Researcher: The target is the protein GrpE, with this sequence: MDTEEKQEINKNISKQDQEKENEEKLNNVSTLKKTNKNELNELKEKLSNNQKKIHDMQLRHLAYIENIKKKSEIEIKNIKNIKKEEFFKKIIPIIDILEDTLSFSKNSNLDKESLVQGIQLILESLLKIMYKFGVKIEGKKNEIFNPKIHHVILTENSKEIQPNHIISVTRKGFSFNNIILRKAFVIISKT

The starting minibinder is: DEDEDDDDDEDEFKELVKLFKSGSLLAKILAEIIIEYREYFPDGDDEDVKEFLKEILKLLKKLS

Predicted structure:
């Protein structure tokens, strides 16, 4: 065997070993790249899921805030209605004074037709205006007694009024949008 | 002893009748409604109550 042939064979063997070693390194790098790509994809999916959870939580917080705003608006509206109730309650004694003055004027020798008509016009106009704004008169003759809106001051026998029905109203009751401002004071028929 | 109390009550009623005959009782009653409005709605921001006062003022103008 020639010495040059041995050197060429050894050179070829060393080439093959280096190529095999390089191919294993390439396979190992490819395996590591694949593993890192899988880990990157898992992290991306976790990030996307967490962003989705954060977005859903933000939407729930916005809805909660909106519900608080709506509840606050309703409460403000209720407070405004309570102020209207209190205002109309303060007007009721003025109506009572007008009615008392009218009744006294009709029974007095000093009662002139123009005075009585003037008081009556004012009273009727004021009640009409209050009705327009939601204030209703409660209590009417022949109405069935209702303890939610009427207060009994007397019971009397009556031939013409059915038992437990109103004979007369001594003080008008008032309601504002179905809320009782003052119960009517009534006389009812005995059973 | 009770004459003073009786005189005071009767004098107040006679004064009310005088004020009504002069038109002052109506003005006083409607002024009380306006005063109560200002106490409960100092900023004047309720449209329904504003319209109520507007109707009351119309009634005052009609009778003056």
């Amino acid at each position: 065997m020639d010495t040059e042939e041995k050197q060429e064979i050894n050179k070829n063997i060393s080439k093959q070993d280096q190529e095999k070693e390089n191919e294993e390194k390439l396979n190992n790098v490819s395996t590591l790249k694949k593993t890192n790509k899988n880990e990157l994809n898992e992290l991306k999916e976790k990030l996307s899921n967490n962003q989705k959870k954060i977005h859903d939580m933000q939407l729930r917080h916005l809805a909660y805030i909106e519900n608080i705003k709506k509840k606050s608006e309703i409460e403000i509206k209720n407070i405004k209605n309570i102020k209207k109730e209190e205002f109309f309650k303060k007007i009721i004694p003025i109506i009572d004074i007008l009615e008392d003055t009218l009744s006294f004027s009709k029974n007095s020798n000093l009662d002139k037709e123009s005075l009585v008509q003037g008081i009556q016009l004012i009273l009727e106009s004021l009640l009409k205006i209050m009705y327009k704004f939601g204030v209703k008169i409660e209590g009417k003759k022949n109405e069935i007694f209702n303890p939610k809106i009427h207060h009994v001051i007397l019971t009397e026998n009556s031939k013409e009024i059915q038992p437990n029905h109103i004979i007369s109203v001594t003080r008008k009751g008032f309601s504002f949008n179905n809320i009782i401002l003052r119960k009517a004071f009534v006389i009812i028929s005995k059973t | 002893d009770e004459d003073e109390d009786d005189d005071d009550d009767e004098d107040e009623f006679k004064e009310l009748v005088k004020l009504f005959k002069s038109g002052s009782l109506l003005a006083k009653i409607l002024a009380e409604i306006i005063i109560e409005y200002r106490e409960y709605f100092p900023d004047g921001d309720d449209e329904d109550v504003k319209e109520f006062l507007k109707e009351i003022l119309k009634l005052l103008k009609k009778l003056s």

Modeller: All structures and binding effects here are computed, not measured, and may be mistaken.

Researcher: What happens with glutamine in place of the binder's Glu55?

Modeller: The edit is predicted to be neutral. Glu55, in the third helix, lies against the target's Ile129 and Phe133 and forms a salt bridge with Lys132. Uncharged glutamine keeps only Ile129, while the binder's Asp48 reaches Phe133. The starting design remains the parent sequence.

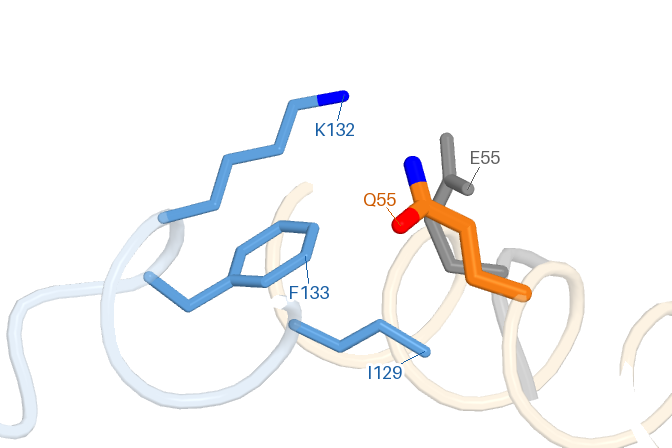
Glutamine in place of Glu55 near Ile129, Lys132 and Phe133, with the old side chain gray, the new one orange and target residues blue. Dashes in these pictures mark polar contacts in a single prediction; the text goes by what most predictions agree on, which may be fewer bonds.

Researcher: And alanine in place of Glu55?

Modeller: Predicted binding again stays level, so the edit is not kept. Even alanine touches the target's Ile129, and the binder's Val17 picks up target Leu115. Both replacements give up the salt bridge, which suggests it is dispensable here.

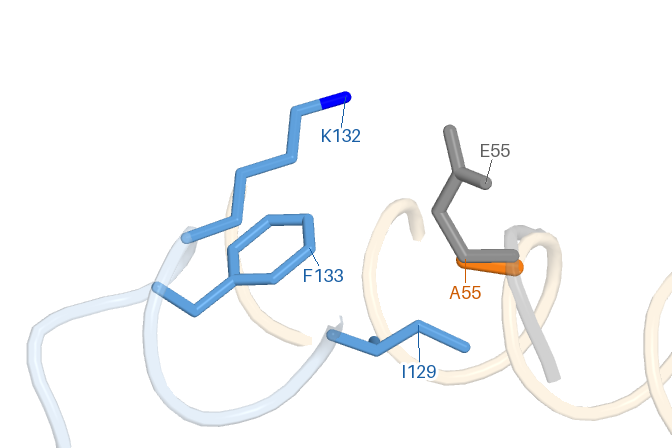
Alanine in place of Glu55, with target Ile129, Lys132 and Phe133.

Researcher: What about aspartate in place of the binder's Phe41?

Modeller: It is predicted to be neutral, and the parent sequence stands. This loop phenylalanine rests on the target's Lys83, Lys84 and Phe87, whereas aspartate makes no lasting contact. New salt bridges from the binder's Glu36 and Glu39 to target Lys90 may offset the loss.

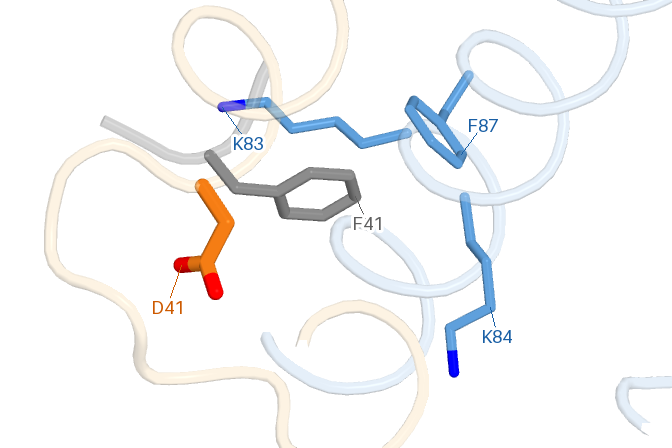
Aspartate in place of Phe41, with target Lys83, Lys84 and Phe87.

Researcher: How does proline in place of the binder's Leu26 fare?

Modeller: This design is about as good a predicted binder as the parent sequence, which stays. Leu26, in the second helix, meets the target's Ile122, and proline loses that contact. Proline often disrupts helices, but this position apparently tolerates it.

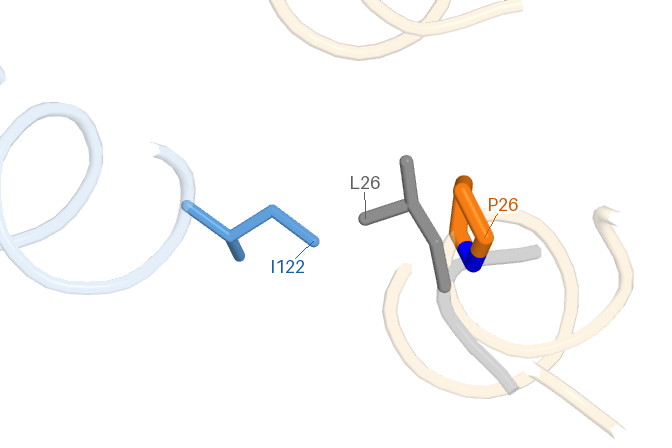
Proline in place of Leu26, with target Ile122.

Researcher: And isoleucine in place of the binder's Phe20?

Modeller: It is predicted to make little difference and is not kept. From the first helix, Phe20 covers the target's Leu115, Gly118 and Ile119. The shorter isoleucine holds none of them, and the binder's Phe13 leaves target Phe104. The contacts don't explain why this costs so little.

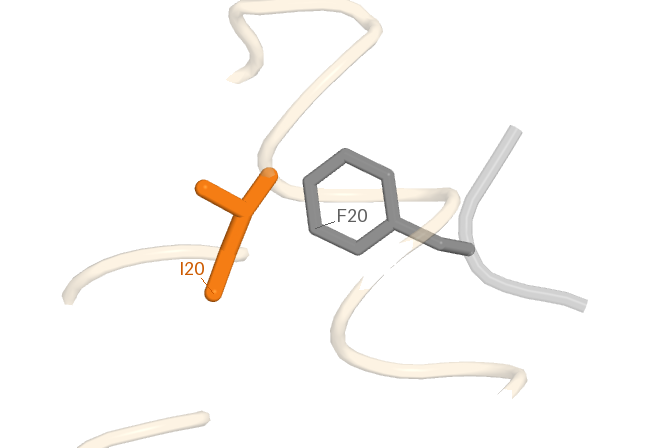
Isoleucine in place of Phe20, with the old binder laid onto the new pose and no target residue close enough to draw.

Researcher: What does tryptophan in place of the binder's Phe13 do?

Modeller: The predicted effect is neutral, leaving the parent sequence unchanged. Phe13, in the first helix, sits against the target's Phe104, while the larger tryptophan meets Leu110 in a target loop. One hydrophobic contact seems to substitute for another.

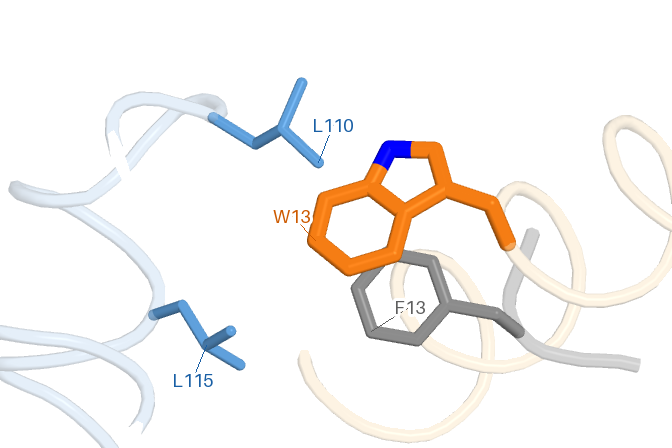
Tryptophan in place of Phe13, with target Leu110 and Leu115 and the old binder laid onto the new pose.

Researcher: What about proline in place of the binder's Tyr37?

Modeller: That is predicted to weaken binding, so it is dropped. Tyr37, in the second helix, leans on the target's Phe87. The proline design cannot be placed reliably on the target, so its contacts are unknown. Losing the aromatic ring could matter, as could distorting the helix.

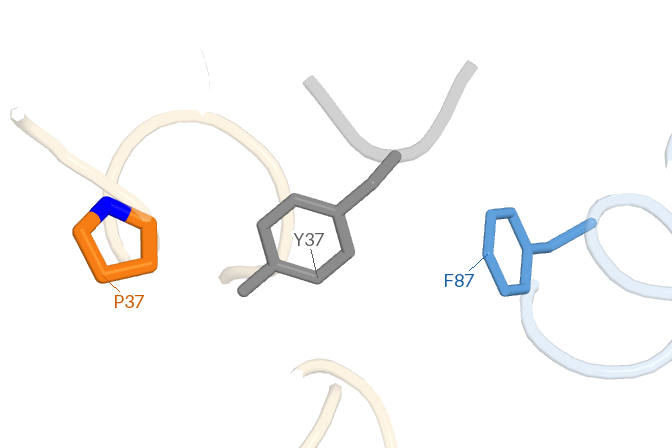
Proline in place of Tyr37, laid onto the earlier design's pose, with target Phe87.

Researcher: And arginine in place of the binder's Tyr40?

Modeller: Predicted binding is essentially unchanged, and so is the parent sequence. Tyr40, at the end of the second helix, contacts the target's Glu86, Phe87 and Lys90. Arginine still lies against Glu86 and Phe87 and adds a salt bridge to Glu86. However, it brings positive charge near Lys90, which may cancel the gain.

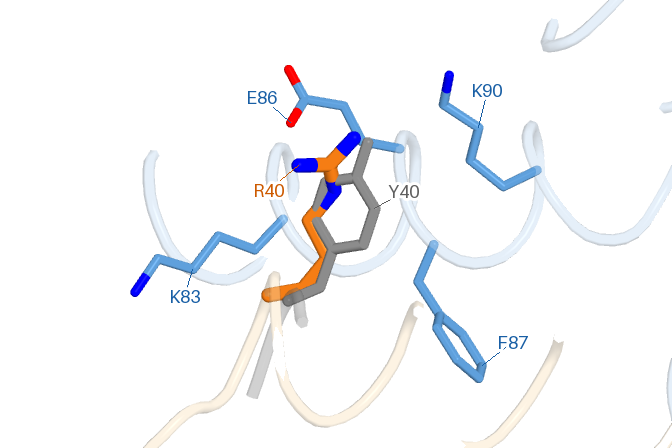
Arginine in place of Tyr40, with target Lys83, Glu86, Phe87 and Lys90.

Researcher: How does histidine in place of the binder's Phe41 compare?

Modeller: It gives a poorer predicted binder and is set aside. Phenylalanine's contacts with target Lys83, Lys84 and Phe87 give way to a pose too uncertain to interpret. Histidine is smaller and more polar, but so is the tolerated aspartate, so that alone cannot be the reason.

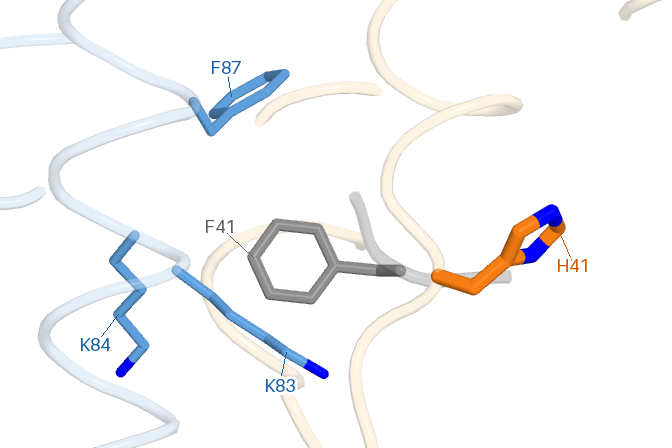
Histidine in place of Phe41, with target Lys83, Lys84 and Phe87.

Researcher: What about isoleucine in place of the binder's Glu36?

Modeller: This is predicted to strengthen binding greatly, and the design becomes the parent sequence. From the second helix, both side chains touch the target's Phe87 and Lys90. Isoleucine probably suits the aromatic ring and the lysine's hydrocarbon stem better than a charged glutamate does. Elsewhere, the binder's Phe13 and Val17 gain target Leu115, and its Asp46 settles against target Lys84.

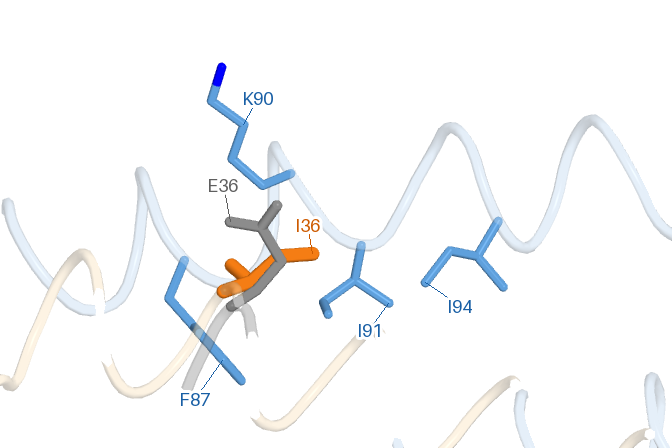
Isoleucine in place of Glu36, with target Phe87, Lys90, Ile91 and Ile94.

Researcher: With Ile36 present, what does leucine in place of the binder's Phe41 do?

Modeller: It is predicted to be strongly deleterious and is discarded. Leucine fails to hold the target's Lys83, Lys84 and Phe87. The binder's Ile33 shifts from target Phe87 to Ile94, and its Phe13 and Leu25 lose target Thr101 and Ile122, though Asp48 and Leu63 gain contacts. Aspartate loses the same loop contacts without a predicted penalty, but in the earlier parent sequence, so the cost may depend on how the rest of the interface adjusts.

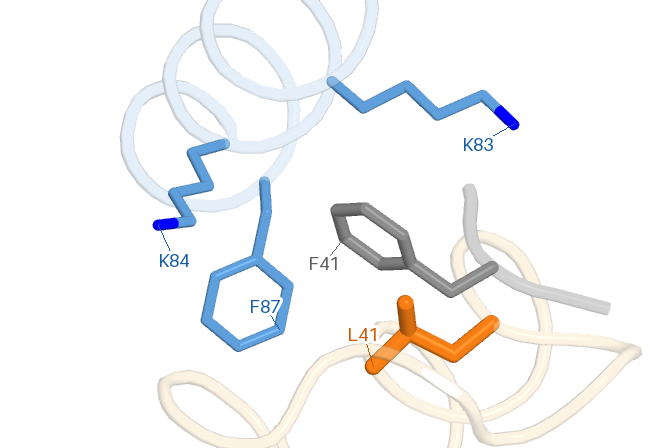
Leucine in place of Phe41, with target Lys83, Lys84 and Phe87.

Researcher: And tyrosine in place of the binder's Phe52?

Modeller: The result is a much poorer predicted binder, so phenylalanine stays. Phe52, in the third helix, nestles among the target's Phe87, Phe88, Ile129, Met130 and Phe133. Tyrosine keeps these and adds Ile91, but its hydroxyl probably fits badly in so hydrophobic a pocket. The binder's Leu25, Asp46 and Glu55 also lose contacts, while Asp48 and Leu63 gain some.

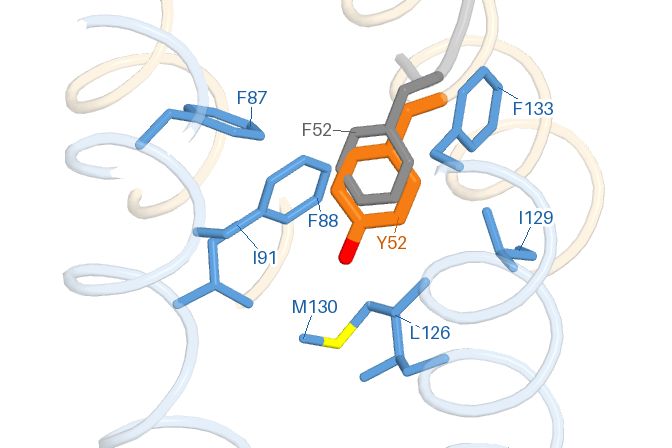
Tyrosine in place of Phe52, with target Phe87, Phe88, Ile91, Leu126, Ile129, Met130 and Phe133.

Researcher: What happens with glutamate in place of the binder's Asp9?

Modeller: The edit is predicted to be neutral and is not carried forward. Neither side chain at this first-helix position stays in touch with the target, and the charge is the same.

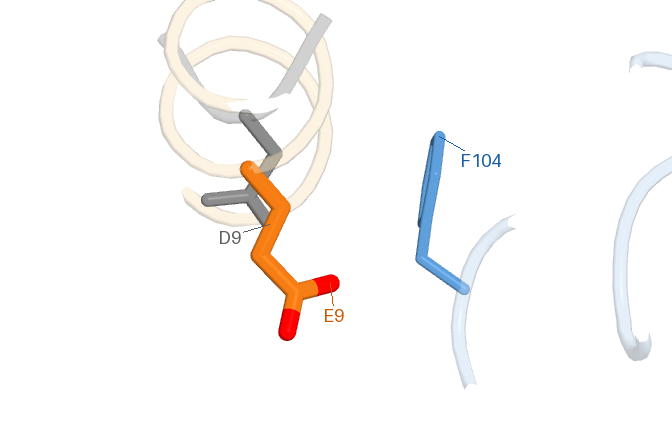
Glutamate in place of Asp9, with target Phe104.

Researcher: And aspartate in place of the binder's Glu10?

Modeller: Binding is predicted to weaken, so the parent sequence keeps glutamate. Glu10 only grazes the target's Phe104. Aspartate has no stable contact, and the binder's Phe13 loses target Thr101. Aspartate is less favorable in helices and may unsettle the first one, though the contacts offer limited evidence.

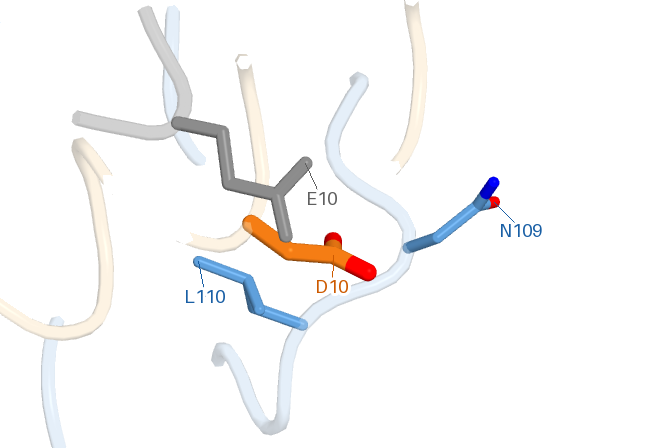
Aspartate in place of Glu10, with target Asn109 and Leu110 and the old binder laid onto the new pose.

Researcher: What about isoleucine in place of the binder's Tyr40?

Modeller: It is predicted to be beneficial, and this design becomes the parent sequence. With Ile36 present, Tyr40 contacts the target's Glu86 and Lys90. Isoleucine instead meets Lys83, Glu86 and Phe87, and the binder's Glu39 forms a salt bridge with target Lys90. A compact hydrophobic side chain may fit against Phe87 while leaving Lys90 free to pair, without the repulsion arginine brings.

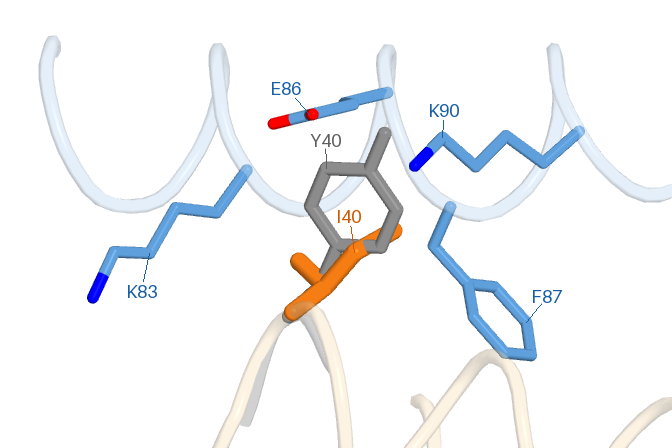
Isoleucine in place of Tyr40, with target Lys83, Glu86, Phe87 and Lys90.

Researcher: And glutamine in place of the binder's Glu32?

Modeller: Predicted binding holds steady, and the edit is not kept. Both side chains only brush the target's Ile94 from the second helix, so the charge seems to matter little.

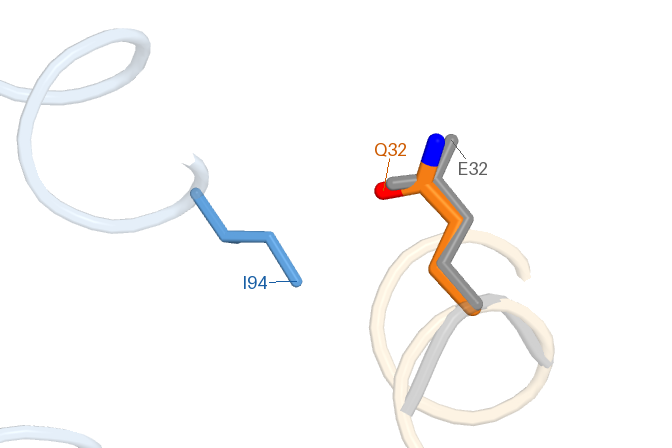
Glutamine in place of Glu32, with target Ile94.

Researcher: Which design is best overall?

Modeller: The one with isoleucine in place of both Glu36 and Tyr40. It is a far better predicted binder than the start, with a confidently modelled interface. Its sequence is: DEDEDDDDDEDEFKELVKLFKSGSLLAKILAEIIIIYREIFPDGDDEDVKEFLKEILKLLKKLS

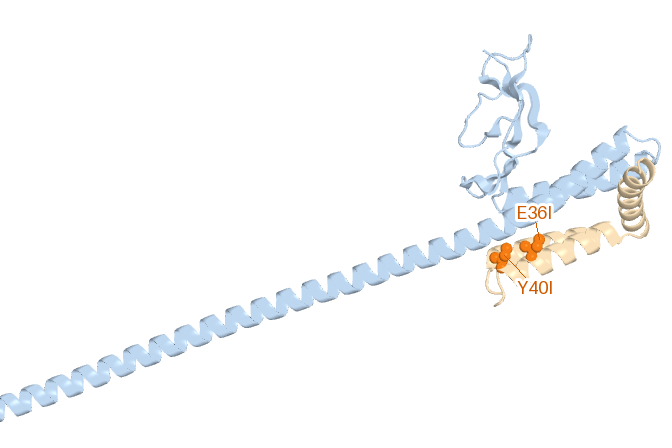
The final complex, with the target pale blue, the binder pale orange and side chains that differ from the start as orange spheres.

Researcher: So what does this target want from a binder?

Modeller: The predictions favor hydrophobic side chains along its helices, especially around target Phe87. The binder surrounds that ring with Ile33, Ile36, Tyr37, Ile40, Phe41, Val49 and Phe52. Isoleucine is preferred at binder positions 36 and 40, tyrosine is worth keeping at 37, and phenylalanine at 41 and 52.

The binder's Phe13, Val17, Phe20, Leu25 and Ile29 cover more hydrophobic surface, including target Leu98, Phe104, Leu115 and Ile122, although positions 13 and 20 tolerate the hydrophobic replacements tried. Acidic binder residues pair with target lysines: Glu39 with Lys90, Asp48 with Lys84 and Glu55 with Lys132. That last pair appears optional.

In the binder, the predictions argue against a hydroxyl on the ring at 52, proline at 37, histidine or leucine at 41, and aspartate at 10.